The starting design was a nanobody modelled against ribonuclease VapC from the Terrabacteria group, resting mainly on loops near the target's C-terminus. None of the structures or binding outcomes here was measured; all are computed predictions.

Target sequence: MRTPRRARTDGAEQALLDTSVVIDLAEIDRSLVPEGSAISAITLAELAIGPHAAVNAAERSRRQDTLQRAESAFVALPVDVAVARAYARLYVALPQPAPKPRGRRGFDLLIAATALAADLPLYTRNPRDFAGFEGLIEIVTV

Starting nanobody, numbered sequentially along the chain: QVQLQESGGGLVQPGGSLRLSCAASGTIFSLYIFGWYRQAPGKERELVASIRASGRTKYAESVEGRFTISRDNVKNTLYLQMNSLKPEDTAMYYCRDYKHKSWGQGTQVTVSS

This is the structural model for those sequences.
């Protein structure tokens, strides 16, 4: 008997994971994260700094493990022209006048722009970092 | 001011079909994510389906394979084709504009047991 298994959206549902999700991946219920998820090249850059910023050898080893697992598990999407144009679309969607993005805010906007350009939902531990973009990208809190 | 007007609900026998429509104005329909939600008596409003500007769709597991969401960016209208209806699909169905977090007034779907 086939109880209708809830239809999976395997080919239709992929995600872009922000850095917070990648770091906390072992603590997250994996049924909440689509198979075949991607990350931004910005997330990869943030993870790549991690081992170099570690305060001791044990933390350096853990951060190196996180980086290696992320590189093997996820495709890193580039910051290309499509992402650059999506960045502007997200910026102008905020209530104006909006401050020009700087530092971490700029990185968050580039990660969101990667999701918009790739037409993917953005998975995050910190949805407030992406407030204002809900109509252009789907924000999923995990 | 966003206006969302749902229509197409009604009474139908189990196994039947309905097509819901949502006419949108006061928003840039072609740009934003839209969705259908439903609320049965005594329950919380739940996502049924959503559709992005690209046309990419997402469905609640309970309706996958039976319901189809679509959008007409020329008519600024969101649709939900509901096939193989079951009594548990009985609910008030709402259209949602995700950008403005706006709801319509709803259209009642009743599937007689």

In CDR1, the binder's L31, Y32 and I33 lay against target residues G135 to E138, with I33 hydrogen-bonding backbone to backbone with G135. In CDR2, R52, S54 and R56 converged on the target's D119, while K58 formed a salt bridge with its E138. From CDR3, K99 reached the backbone of target A93. A script chose the edits, always applying them to the current lead.

The first variant combined S54N and Y98H, and its predicted binding was worse than the start's. Binder S54 had hydrogen-bonded to target D119, whereas Y98 only grazed the target. Asparagine may fit that bond less well, but no reliable pose emerged to check this.

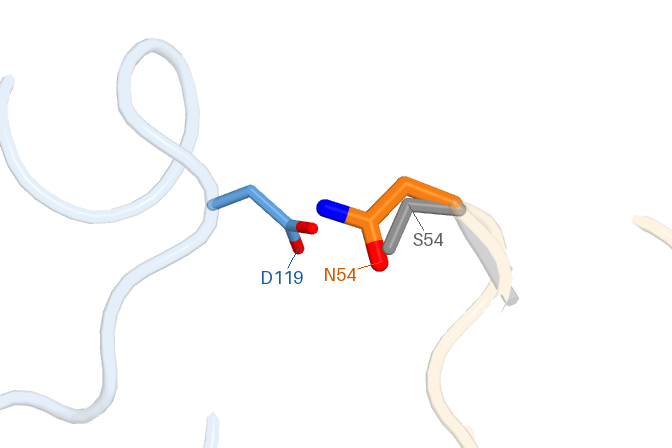
S54N laid onto the earlier pose near target D119, with the old side chain gray, the new one orange and target residues blue. The close-ups each come from a single predicted structure, whose polar contacts are dashed; the text counts only contacts that most of the models share.

Under S54K and R56Y, modelled binding was also worse, with no dependable pose. Both original residues had hydrogen-bonded to target D119. Lysine might seem a natural partner for an aspartate, but it is much longer than serine, and tyrosine gave up the charge at 56.

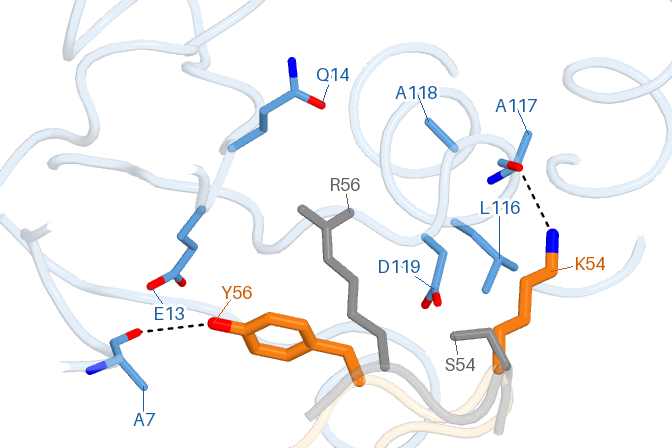
S54K and R56Y near target E13, Q14 and D119.

With L31W, S54A and Y98D, the target was predicted to find the binder a looser partner, and the pose was uncertain. Alanine lacks the hydroxyl that bonded to target D119, tryptophan added bulk where leucine had touched target L136, and aspartate introduced a charge near target E134. Any of these could have contributed.

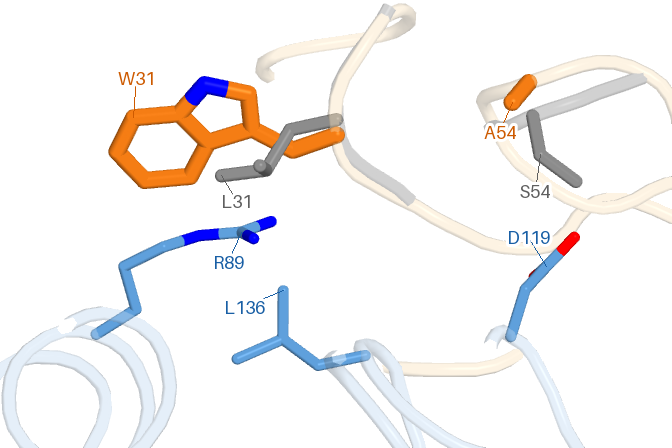
L31W and S54A laid onto the earlier pose, with target R89, D119 and L136.

Once L31P, Y32W and I33G were made, the expected grip was weaker and no clear pose remained. All three positions had rested on the target's G135 to E138 stretch. Glycine removed the isoleucine's packing surface, and proline may have distorted the binder's loop.

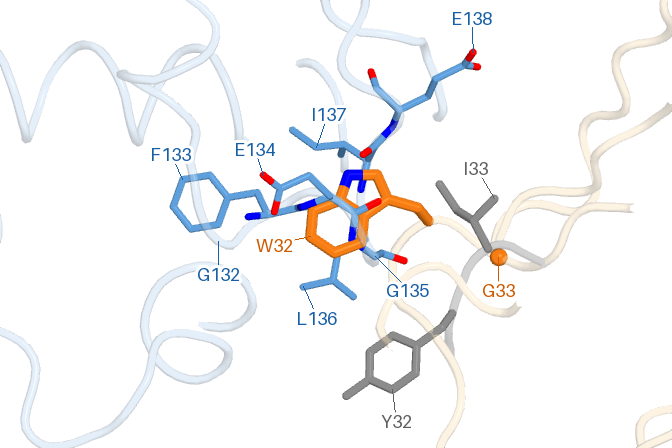
Y32W and I33G laid onto the earlier pose, beside target G135 to E138.

For predicted binding, R56K with Y59W was beneficial, and this variant became the current lead. Binder K56 barely reached target D119, whose backbone the arginine had bonded. But where Y59 had made no steady contact, W59 lay against target R8, T9 and D10 and paired backbones with R8.

The pose shifted too. Binder T57 gained a backbone bond to target D10, and framework residues Y37 and L47 met target M1 and P4. Recruiting the target's N-terminal segment plausibly explained the gain.

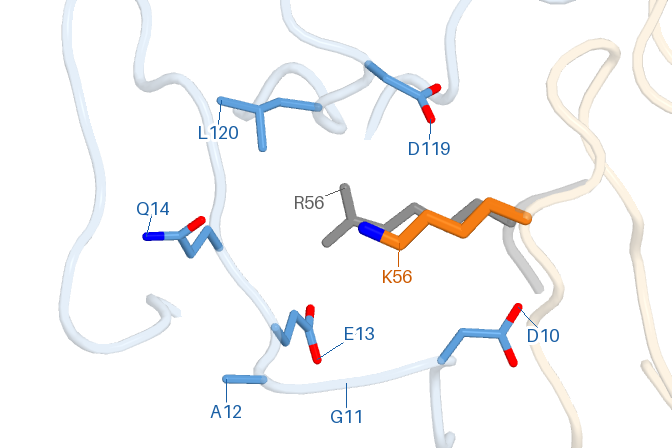
R56K among target D10, E13 and D119.

Adding Y32F and K99F greatly loosened the modelled grip, leaving no trustworthy pose. Binder Y32 lost only its hydroxyl, while position 99 lost the amine that had bonded to the backbones of target A93 and G132. The latter was the larger chemical change, though neither was tested alone.

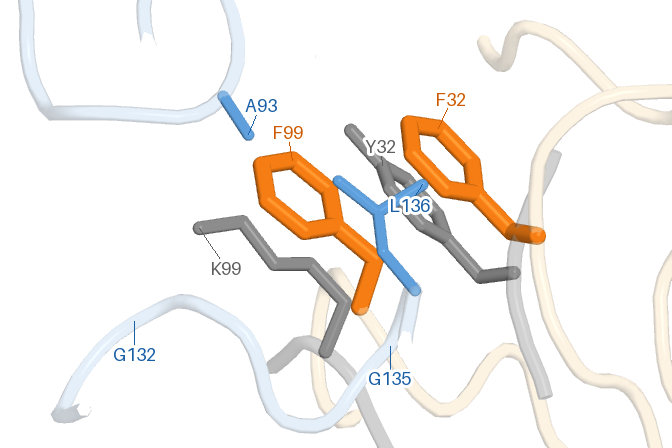
Y32F and K99F near target A93, G132, G135 and L136.

R52I on its own gave far worse predicted binding, and the pose became unreliable. Binder R52 had formed salt bridges with target D119 and E138 and bonded to the D119 backbone. A short hydrocarbon side chain can do none of this, which suggests that this acidic patch needed the arginine's charge and reach.

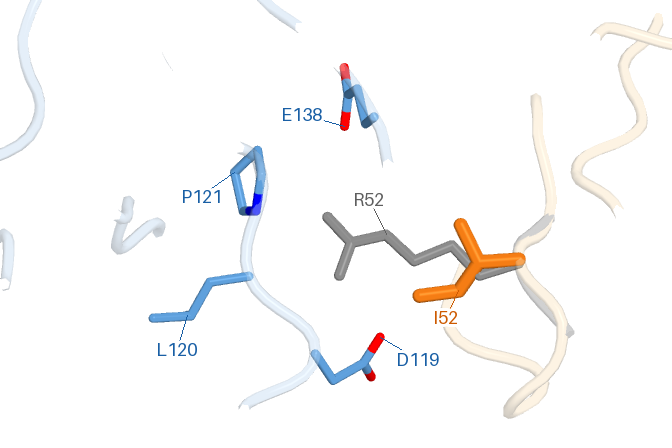
R52I laid onto the earlier pose, facing target D119, P121 and E138.

Under K58R, computed binding was far better, making this the current lead. The lysine had packed against target A7 and T9 and formed a salt bridge with E138. Arginine kept the bridge and packed against target T9, P121 and E138, so its broad, flat tip probably filled the space better.

Nearby, binder S50 gained a hydrogen bond to target E138 and K56 a salt bridge to D119. The improvement came despite binder E61 losing target R8 and K99 losing G132.

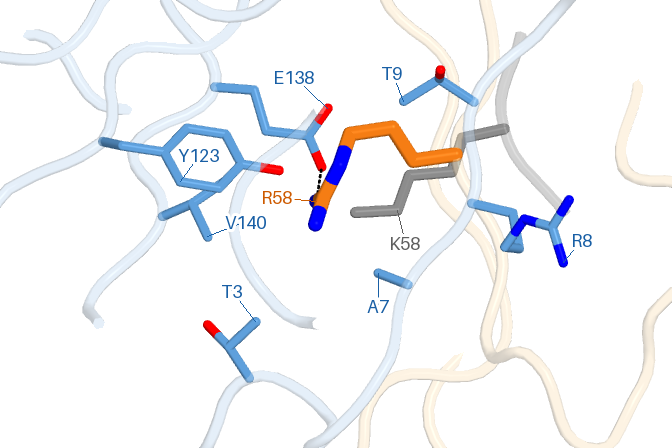
K58R with target A7, T9, E138 and V140.

With W59V and K101H, the binder was predicted to be an essentially unchanged partner, so the current lead stayed. Binder V59 lost the tryptophan's packing but kept the backbone bond to target R8. H101 still touched target E134, without the lysine's salt bridge. Neither the large ring nor that bridge seemed essential.

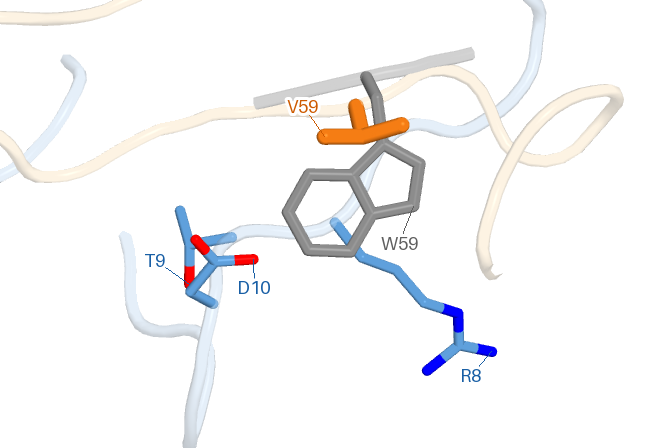
W59V alongside target R8, T9 and D10.

Once Y32P and I33S were made, the expected grip was far weaker, with no convincing pose. Serine offers little of the nonpolar surface that binder I33 had laid on target G135 to E138. Proline removed the neighboring ring and may have bent the backbone away from target G135.

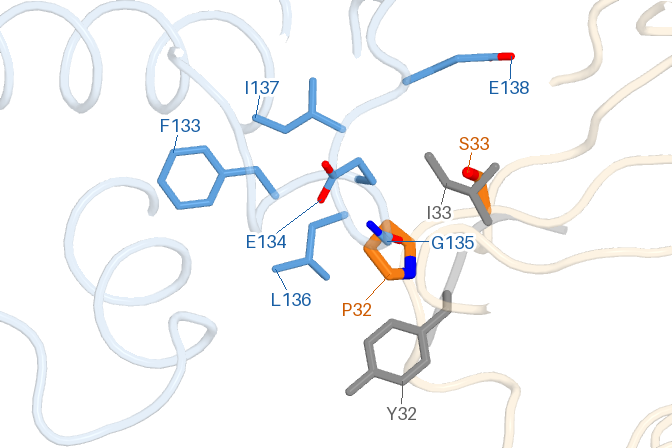
Y32P and I33S laid onto the earlier pose, against target G135 to E138.

The trio W59R, Y98H and K99H was beneficial for predicted binding and became the current lead. Binder R59 kept the backbone bond to target R8 and traded ring packing for a salt bridge with D10. H98 remained peripheral, and H99 rested on target A93 instead of bonding to it.

Binder K56 also gained a salt bridge to target E13, while R52 lost its bridge to E138 and R58 lost some packing. Better charge pairing with target D10 and E13 may have helped, but no single edit could be credited.

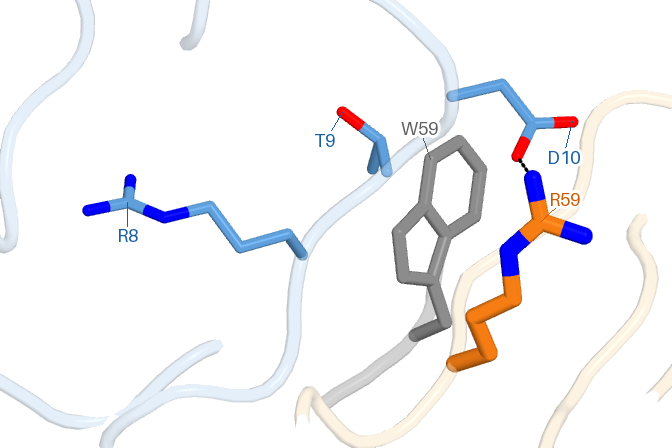
W59R next to target R8, T9 and D10.

Introducing R59Y and H99L sharply loosened the modelled grip and left the pose unresolved. Binder position 59 returned to its original tyrosine, giving up the charge facing target D10. Leucine meanwhile replaced a polar ring beside target A93, and either change could have been responsible.

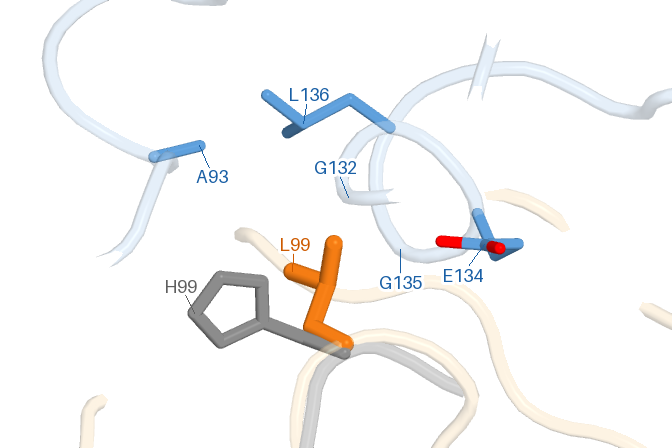
H99L laid onto the earlier pose, near target A93, G132 and G135.

Predicted binding for T57D with H99I was far below the current lead's, again without a credible pose. Binder T57 had hydrogen-bonded to target D10, so an aspartate there would probably face a like charge. Isoleucine, like phenylalanine and leucine before it, made position 99 nonpolar.

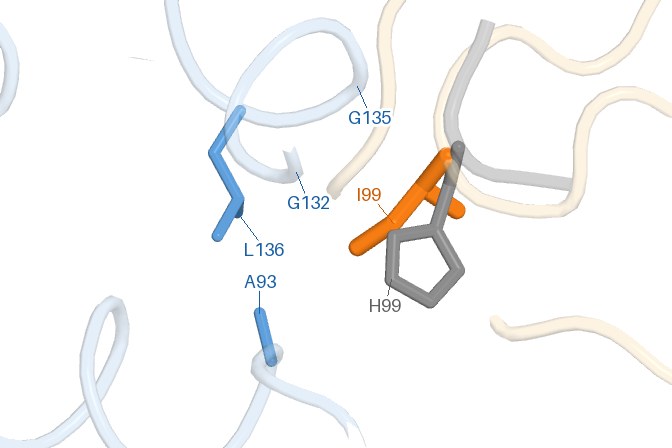
H99I with target A93, G132, G135 and L136.

Under L31F and R58K, computed binding was far worse, and the binder adopted a different pose. Its F31 sat among target Q14, V75, L77 and L120, away from the leucine's old partner L136, while K58 had no steady contact. The reversal at 58 undid a large earlier gain, although the bulkier ring may also have mattered.

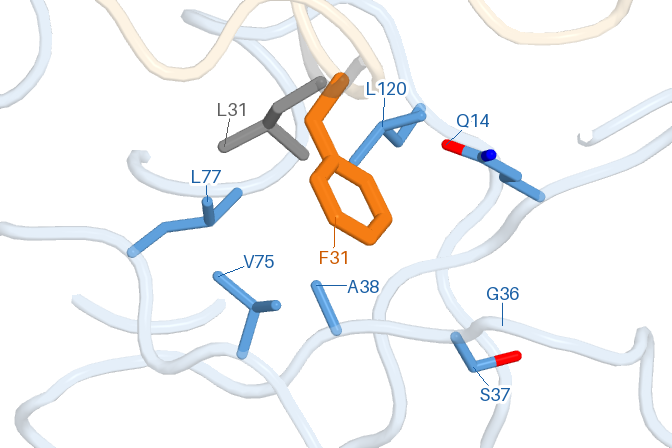
L31F near target Q14, V75, L77 and L120, with the old binder laid onto the new pose.

With I28D and T57I, the target was predicted to find the binder a tighter partner, and this became the current lead. Binder position 28 made no steady contact before or after. I57 kept the backbone bond to target D10 but lost the threonine's additional hydrogen bond. Binder R58 regained packing on target E138, while R59 lost its bridge to D10. These contacts did not clearly explain the gain.

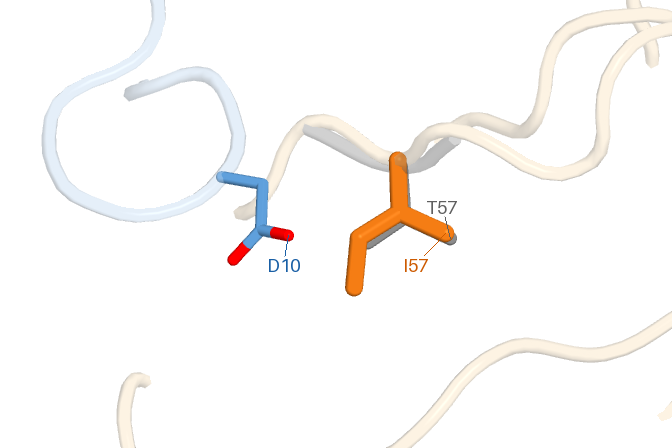
T57I beside target D10.

Once R52S and S54D were made, the expected grip was much looser and the pose changed. Binder R52 had bridged target E13 and D119, with S54 also bonding to D119. Now S52 scarcely met the target, and D54 paired with target R89. Swapping positive charge for negative likely drove the loop off the acidic patch.

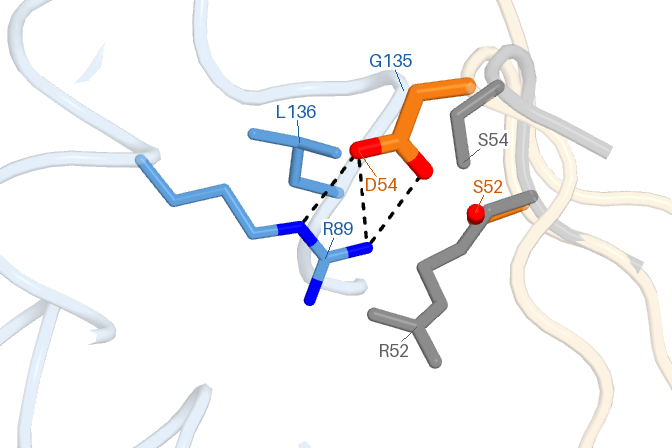
R52S and S54D near target R89, G135 and L136, with the old binder laid onto the new pose.

For predicted binding, R58E was strongly detrimental, and no stable placement emerged. Binder R58 had lain along target A7 to T9 and formed a salt bridge with E138. Glutamate presumably turned that attraction into repulsion.

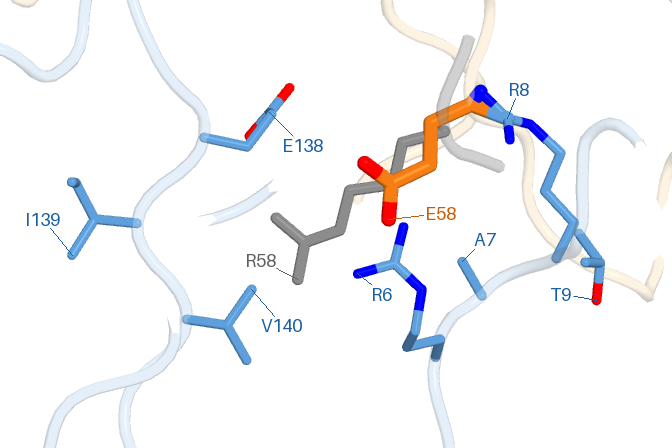
R58E facing target A7, R8, T9 and E138.

The best design overall was therefore the variant that added I28D and T57I. It also carried R56K, K58R, Y59R, Y98H and K99H, and was predicted to bind far better than the start, with a confidently modelled interface.

Final sequence: QVQLQESGGGLVQPGGSLRLSCAASGTDFSLYIFGWYRQAPGKERELVASIRASGKIRRAESVEGRFTISRDNVKNTLYLQMNSLKPEDTAMYYCRDHHHKSWGQGTQVTVSS

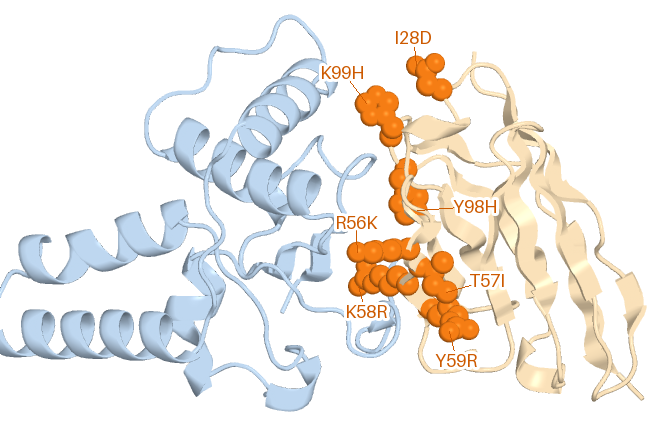
The final complex, with the target pale blue, the binder pale orange and side chains that differ from the start as orange spheres.

For this target, the predictions favor a positively charged CDR2 facing target E13, D119 and E138. The clearest preferences are arginine at binder positions 52 and 58, the only sites edited alone, supported by lysine at 56 and a small hydrogen-bonding serine at 54. Binder positions 57 and 59 pair with the target's N-terminal segment through their backbones and accept several side chains, while the framework extends that contact to target M1.

They also favor keeping the binder's Y32 and I33 packed on the target's G135 loop, and histidine or lysine at 99. The things to avoid are acidic residues at binder positions 54, 57 and 58, proline or added bulk in CDR1, a smaller residue at 33, and purely nonpolar side chains at 52 or 99. Apart from those at 52 and 58, these cautions rest on combined edits and are less certain.